User: How does this 67-residue minibinder sit on its target, the transcriptional regulator FeaR from Enterobacterales?

Target, possibly a single domain: VGSITRLLQESMNNPALSETESEAALQAMVCLLRPVLHQRESVQPRRERQFQKVVTLIDDNIREEILRPEWIAGETGMSVRSLYRMFADKGLVVAQYIRNRRLDFCADAIRHAADDEKLAGIGFHWGFSDQSHFSTVFKQRFGMTPGEYRRKFR

Starting binder: MSKKEKKKARQIIFINKIQAKIVQQLILQFPDDDDDDDDDDDKEMELLQLYQYLYDREDEYQIKLNQ

Here is the predicted structure of the unmutated complex.
Amino acid sequence: VGSITRLLQESMNNPALSETESEAALQAMVCLLRPVLHQRESVQPRRERQFQKVVTLIDDNIREEILRPEWIAGETGMSVRSLYRMFADKGLVVAQYIRNRRLDFCADAIRHAADDEKLAGIGFHWGFSDQSHFSTVFKQRFGMTPGEYRRKFR
Amino acid sequence: MSKKEKKKARQIIFINKIQAKIVQQLILQFPDDDDDDDDDDDKEMELLQLYQYLYDREDEYQIKLNQ
Repeated sequence: VGSITRLLQESMNNPALSETESEAALQAMVCLLRPVLHQRESVQPRRERQFQKVVTLIDDNIREEILRPEWIAGETGMSVRSLYRMFADKGLVVAQYIRNRRLDFCADAIRHAADDEKLAGIGFHWGFSDQSHFSTVFKQRFGMTPGEYRRKFR
Repeated sequence: MSKKEKKKARQIIFINKIQAKIVQQLILQFPDDDDDDDDDDDKEMELLQLYQYLYDREDEYQIKLNQ
């Protein structure tokens, strides 16, 4: 595990990973690892209920600045490691999940805003602390700025 | 960005996704809970941090493509 971790870190430090051979080697590694995953299909209802508790906590507190992995772990009685593991098991990253949920709430708010409602500060209302950053990640997720989104979906 | 730069960025994103899948599979080899010792916890946290880094790196390249 440690040796593989170091090899992966070294491959990521090489910004010229455009060689077809590197791509094929990485895909071969995925194929070799897949059989191990088949033994873990036993889903536990307790783990799924715990995941739903976390998701509900996130949605209920989506606007709060305190909504951070450490706080979530404490509120749900788990370690930060277990929280990160829970999201990794589902192919997710907890911090990006929170950001994307906030963006989804922003998009919904934009769609339901009255025509004369100001969009200024909507990122602040939904938990973003930097308007420039909000606009950048909103555009990344939806393909357009918040203002363009409003014009398209009003 | 030029056509060549966009193609390279898409290739990097593709490789980054494969790396993230490999790291995810390595994380799943650790026990779910209860019998972890401190040595295994450190190694699992390294992989979890690497997994999060790879997602952030993909995000950075996606932003470049959208500019």

Expert: The binder has two helices joined by an acidic loop. Helix 1 lies against target L8, L26 and M29, the loop faces target R47, R81 and R85, and helix 2 runs past target Y84, V93 and Q96. All structures and outcomes here are model predictions, untested by experiment.

User: Binder I27 rests on target R85, L28 grazes it, F30's backbone hydrogen-bonds to it, and Y51 lies against target A88 and V93. Is predicted binding enhanced by I27V+L28T+F30I+Y51L?

Expert: No, greatly diminished, with no reliable pose. All four side chains shrink, which may cost packing, but their effects cannot be separated. The starting design stays.

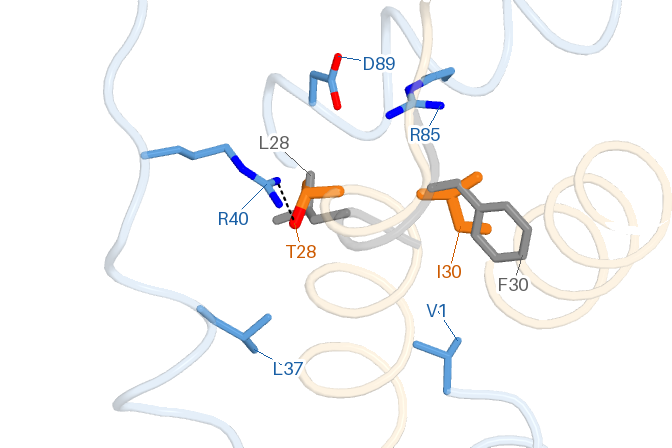
L28T and F30I near target R40, R85 and D89, with old side chains gray, new ones orange and target residues blue. Throughout, dashed lines are the polar contacts of just the one model drawn; the discussion ignores those that don't recur across predictions.

User: Binder D36 forms a salt bridge with target R81, Q29 brushes target V36, and K8 and E46 lack steady contacts. Suppose K8F+Q29L+D36V+E46S were introduced. What would happen?

Expert: Binding would probably weaken sharply, and the model cannot place this design confidently. Removing three charges and adding hydrophobic groups may unsettle the binder, though the cause is unclear.

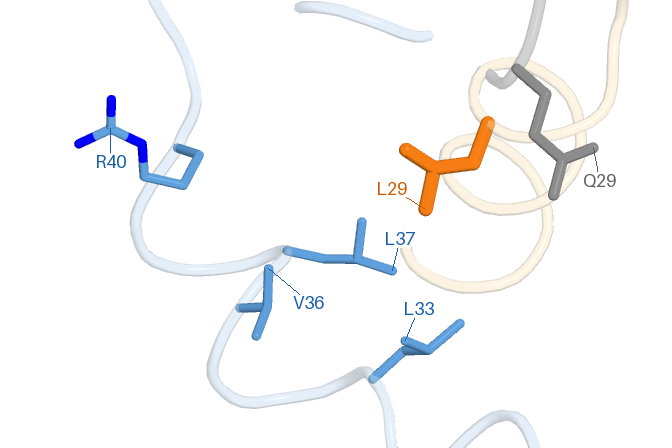
Q29L near target L33, V36, L37 and R40.

User: Binder N16, in helix 1, has no steady target contact. True or false: N16S changes predicted binding very little.

Expert: False; it improves, making this the best design so far. S16 has no steady contact either, but binder Y51 gains hydrogen bonds to the backbone of target G91 and L92, and D59 settles against target Q96. The effect seems indirect, perhaps a shift in how the helices sit.

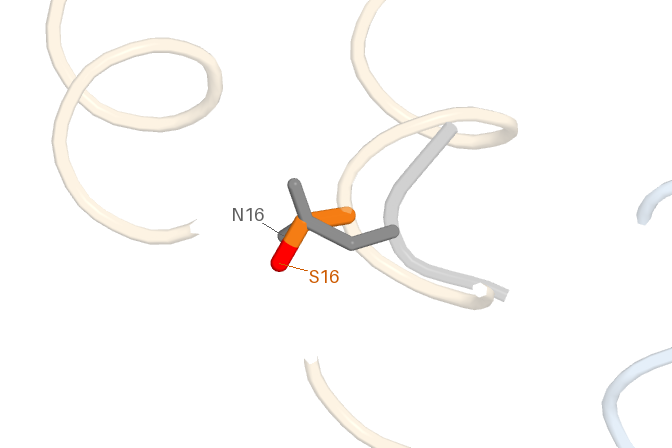
N16S, with no target residue close enough to draw.

User: Binder Q24 hydrogen-bonds to the backbone of target A88. Classify Q24R's predicted effect on binding as increased, decreased or unchanged.

Expert: Essentially unchanged. Arginine reaches the backbone of both target A88 and D89, but contacts elsewhere lapse, including binder Q11 against target E19, possibly offsetting the gain. Q24 stays.

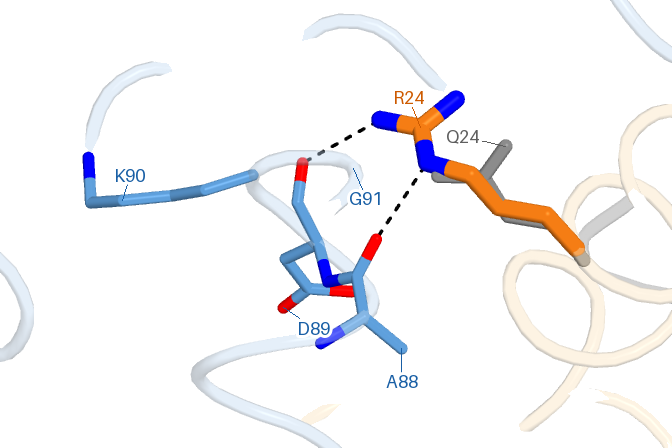
Q24R beside target A88 and D89.

User: Binder L28's backbone bonds to target R40, and E44 pairs with target R81 and R85. Binder L50 touches target M12, and Q52 target Y84 and V93. In deciding what to keep, should we expect L28A+E44R+L50P+Q52R to bind worse than the best design so far?

Expert: Yes, far worse, with no dependable pose, so it is dropped. Proline could disrupt helix 2, and the new arginines could repel the target's own.

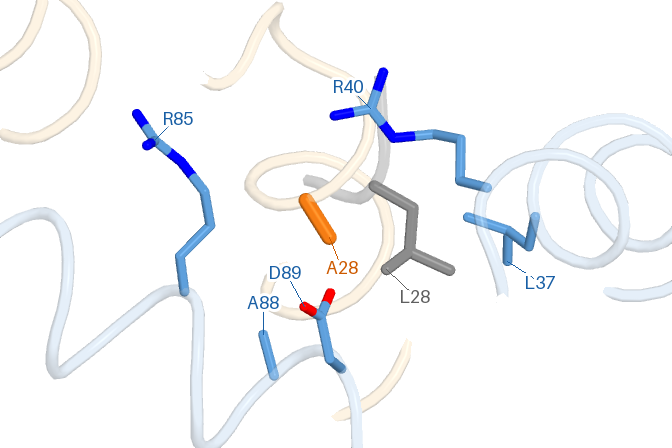
L28A near target R40, R85 and D89.

User: Binder Y51 nestles against target A88, G91 and V93 and bonds to the backbone of G91 and L92. Can you help me understand how Y51K affects recognition?

Expert: Predicted recognition suffers badly, and no convincing pose remains. This single replacement suggests the site needs tyrosine's combination of a broad ring for packing and a hydroxyl for hydrogen bonding. Y51 stays.

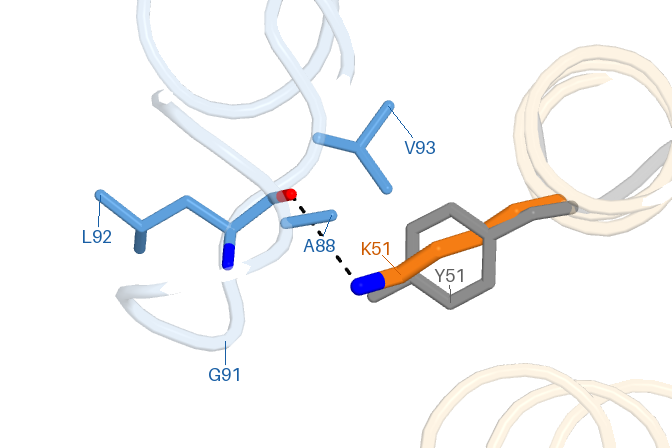
Y51K among target A88, G91, L92 and V93.

User: Binder I15 touches target S22 and L26, D32 pairs with target R47 but lies near the like-charged D89, and R57 grazes target M12 and P15. Does I15M+D32N+R57Q enhance predicted binding?

Expert: No, it is essentially unaltered, and nothing carries forward. M15 keeps the same partners and Q57 has no steady ones. N32 trades the salt bridge for a hydrogen bond to target D89, plausibly an even exchange.

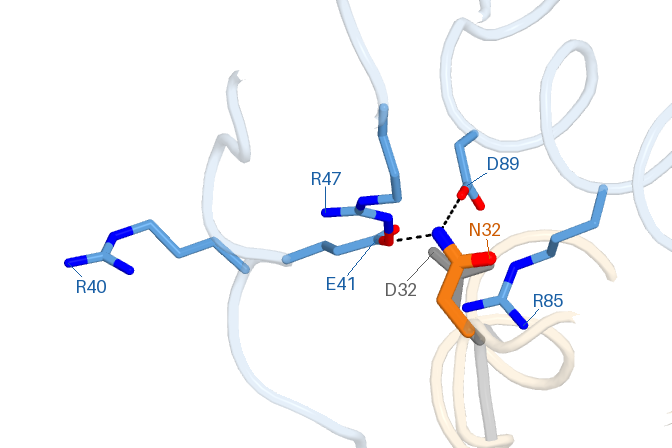
D32N near target R47, R85 and D89.

User: Binder Q19 hydrogen-bonds to target S11 and touches L8 and L26. Binder D41 pairs with target R81, and N66 skims target Q140. What would Q19N+D41W+N66T do to binding?

Expert: It would probably weaken greatly, so the design is dropped. N19 keeps only target L8, perhaps being too short to reach S11. W41 rests on target R81, T66 meets target K139 and Q140, and binder L50 moves from target M12 to T5, suggesting a shifted fit.

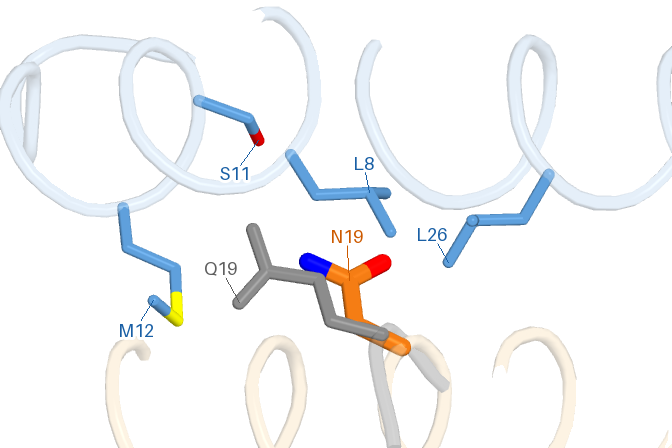
Q19N near target L8, S11 and L26.

User: Binder Q24 bonds to target A88's backbone, F30's backbone bonds to target R40 and R85, L50 touches target M12, and L26 has no steady partner. True or false: Q24L+L26M+F30P+L50F changes predicted binding very little.

Expert: False; it deteriorates severely, leaving no trustworthy pose. Leucine's side chain cannot hydrogen-bond and proline constrains the loop, but neither is tested alone.

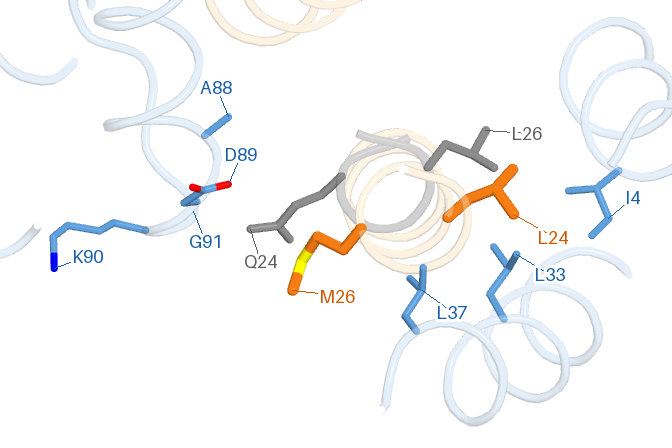
L26M and Q24L overlaid on the earlier design's pose, near target L33, L37 and A88.

User: Binder I27 touches target R85, L28's backbone bonds to target R40, E44 pairs with target R81 and R85, and I63 touches target T136 and Q140. How would you classify predicted binding with I27P+L28Y+E44M+I63Y?

Expert: Greatly decreased, with no credible placement. Proline may distort the end of helix 1, and the tyrosines may crowd the interface. The N16S design remains the best so far.

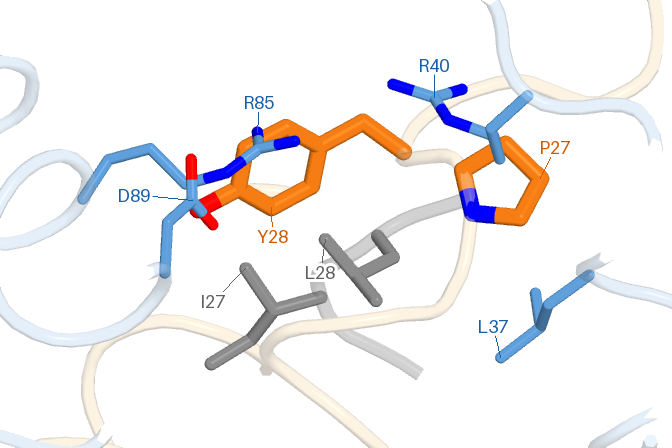
L28Y and I27P overlaid on the earlier design's pose, near target R40, R85 and D89.

User: Binder E44 pairs with target R81 and R85, and Y55 contacts target G91, V93 and Q96. Binder D59 pairs with target R99 and contacts Q96 and Q140. Should E44S+Y55M+D59E bind worse than the best design so far?

Expert: No, it is predicted to bind better, and all three replacements carry forward. S44 hydrogen-bonds to target R81, M55 covers V93, and E59 keeps the R99 salt bridge. Binder N66 also gains a hydrogen bond to target Q140. E44's salt bridges appear dispensable here, though the source of the gain is unresolved.

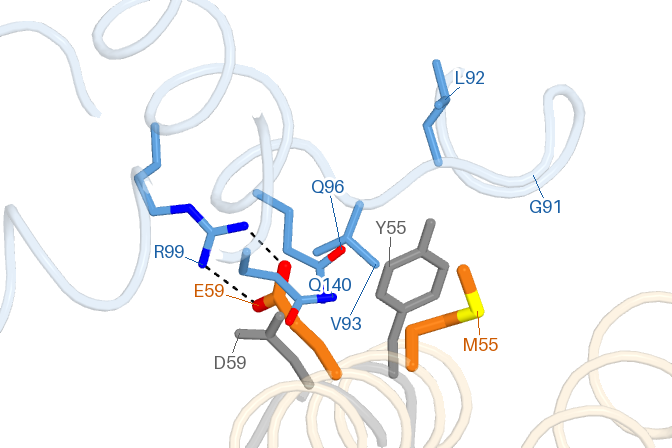
Y55M and D59E near target V93, Q96 and R99.

User: Binder D32 pairs with target R47, L48 lies on target Y84 and R85, and Q52 on target Y84 and V93. I wonder how D32F+L48M+Q52A affects recognition.

Expert: Predicted recognition suffers greatly, so these are discarded. F32 loses the salt bridge and only grazes target R81. M48 adds target R81 to its contacts, while A52 loses Y84. Losing both a polar partner for R47 and packing on Y84 may be responsible.

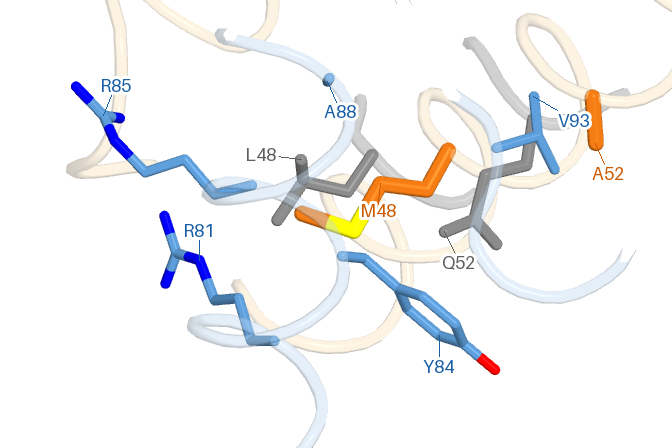
L48M and Q52A near target R81, Y84, R85 and V93.

User: Binder V23 brushes target L8, L48 lies on target Y84 and R85, and N66 hydrogen-bonds to target K139 and Q140. Is predicted binding enhanced by V23L+L48R+N66H?

Expert: No, sharply diminished, and the pose becomes uncertain. R48 would put a positive charge beside target R85, a plausible but unproven cause.

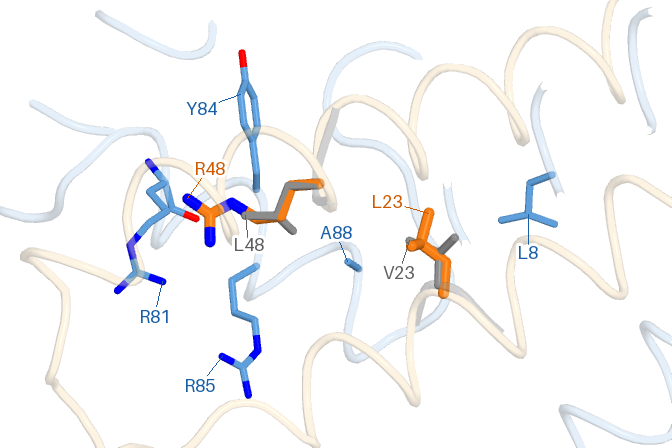
L48R and V23L overlaid on the earlier design's pose, near target L8, Y84 and R85.

User: Binder I18 touches target L26 and Q27, and the binder's own L26 grazes target L37. Binder D32 pairs with target R47, and N66 bonds to target K139 and Q140. Suppose we introduce I18V+L26F+D32E+N66K?

Expert: Binding would probably weaken, so these are not kept. V18 loses target Q27, F26 meets target I4, and K66 retains Q140 but loses K139. E32 still pairs with target R47 but lies near D89. Reduced packing and charge repulsion could both contribute.

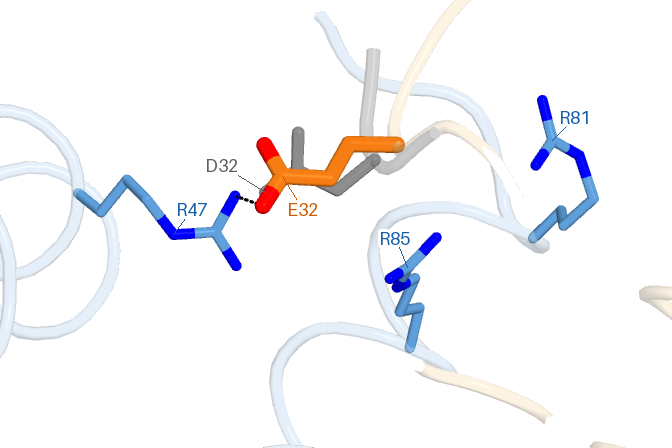
D32E near target R47, R81 and R85.

User: Binder F14 rests on target E23, D41 pairs with target R81, D56 hydrogen-bonds to target Q96, and D36 now lacks a steady partner. True or false: F14A+D36G+D41L+D56I changes predicted binding very little.

Expert: False; it improves, giving a new best design so far. A14 and I56 only skim their old partners, G36 has none, and L41 lies along target R81. Binder D33 gains a hydrogen bond to target S79, and L50 reaches target L8. Shedding three negative charges may ease repulsion within the binder, but no single replacement can be credited.

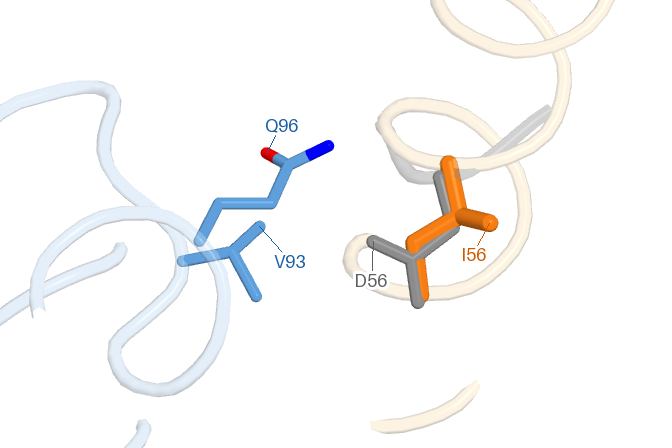
D56I near target V93 and Q96.

User: Binder K8 grazes target P15, Q24 bonds to target A88's backbone, I27 touches target R85, and M55 covers target V93. Is predicted binding increased, decreased or unchanged with K8E+Q24R+I27A+M55R?

Expert: Increased, and all four carry forward. R24 bonds to the backbone of target A88 and D89, while R55 bonds to G91's and still covers V93. E8 has no steady contact. A27 hardly reaches target R85, perhaps making room for binder L28, which now settles on R85 and D89. Q24R alone made little difference earlier, so the gain probably involves the others.

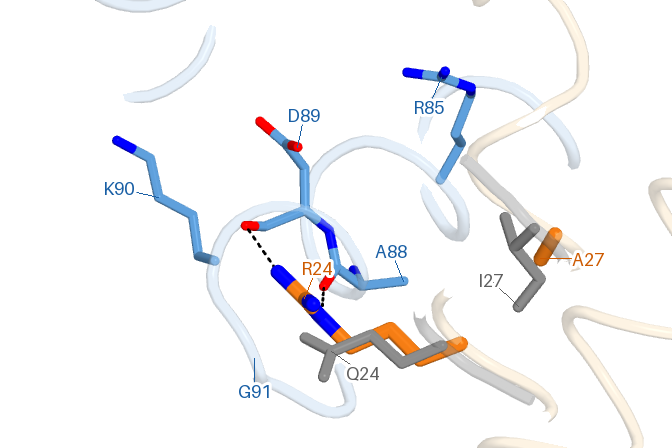
Q24R and I27A near target R85, A88 and D89.

User: Binder S44 hydrogen-bonds to target R81. Should we expect S44G to bind worse than the best design so far?

Expert: No, about the same is predicted. G44 has no steady contact, while binder L28 picks up target R40. The serine's hydrogen bond seems to add little, but S44 stays.

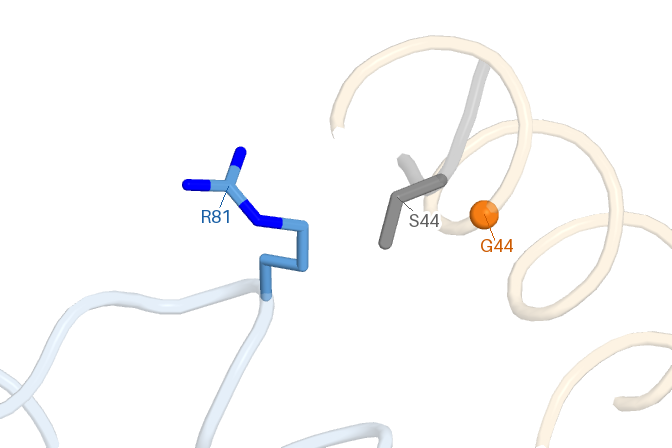
S44G beside target R81.

User: Binder Q29 brushes target Q39, D33's backbone bonds to target R81, and Y51 contacts target A88, G91, L92 and V93. How does Q29M+D33E+Y51L affect recognition?

Expert: Predicted recognition suffers heavily, with no reliable pose. Leucine lacks tyrosine's ring and hydroxyl, so this fits the Y51K result, although the other replacements may contribute.

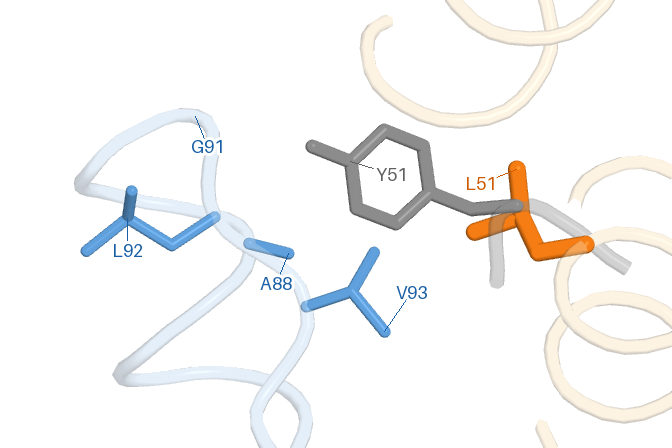
Y51L overlaid on the earlier design's pose, near target A88, G91, L92 and V93.

User: Which design is best overall, and what does this target want?

Expert: The best carries K8E+F14A+N16S+Q24R+I27A+D36G+D41L+E44S+Y55R+D56I+D59E. It is predicted to bind far better than the start, with a confidently modelled interface.

Its sequence: MSKKEKKEARQIIAISKIQAKIVRQLALQFPDDDDGDDDDLDKSMELLQLYQYLRIREEEYQIKLNQ

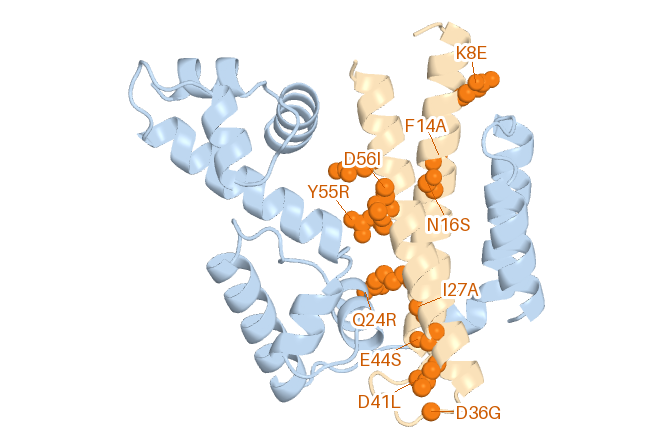
The whole final complex, with the target pale blue, the binder pale orange and side chains that differ from the start as orange spheres.

The predictions most clearly favor tyrosine at binder position 51, packing on target A88 and V93 and bonding to the backbone of G91 and L92. Serine at 16 helps, apparently indirectly.

Other preferences are less certain, resting on grouped replacements or modelled contacts. Hydrophobic binder residues I18, I22, L50 and L54 cover the patch formed by target L8, M12, L26 and M29, with binder Q19 reaching target S11. Binder M45, L48 and Q52 pack around target Y84. Position 32 suits aspartate or asparagine near target R47, and 59 an acid facing target R99. Long hydrogen-bond donors at 24 and 55 reach the target backbone, while 41 and 44 need not be acidic.

The predictions argue against replacing Y51 and, more tentatively, against prolines in the helices or at 30, shortening Q19, an aromatic at 32, and arginines at 44, 48 or 52, near the target's own R81 and R85.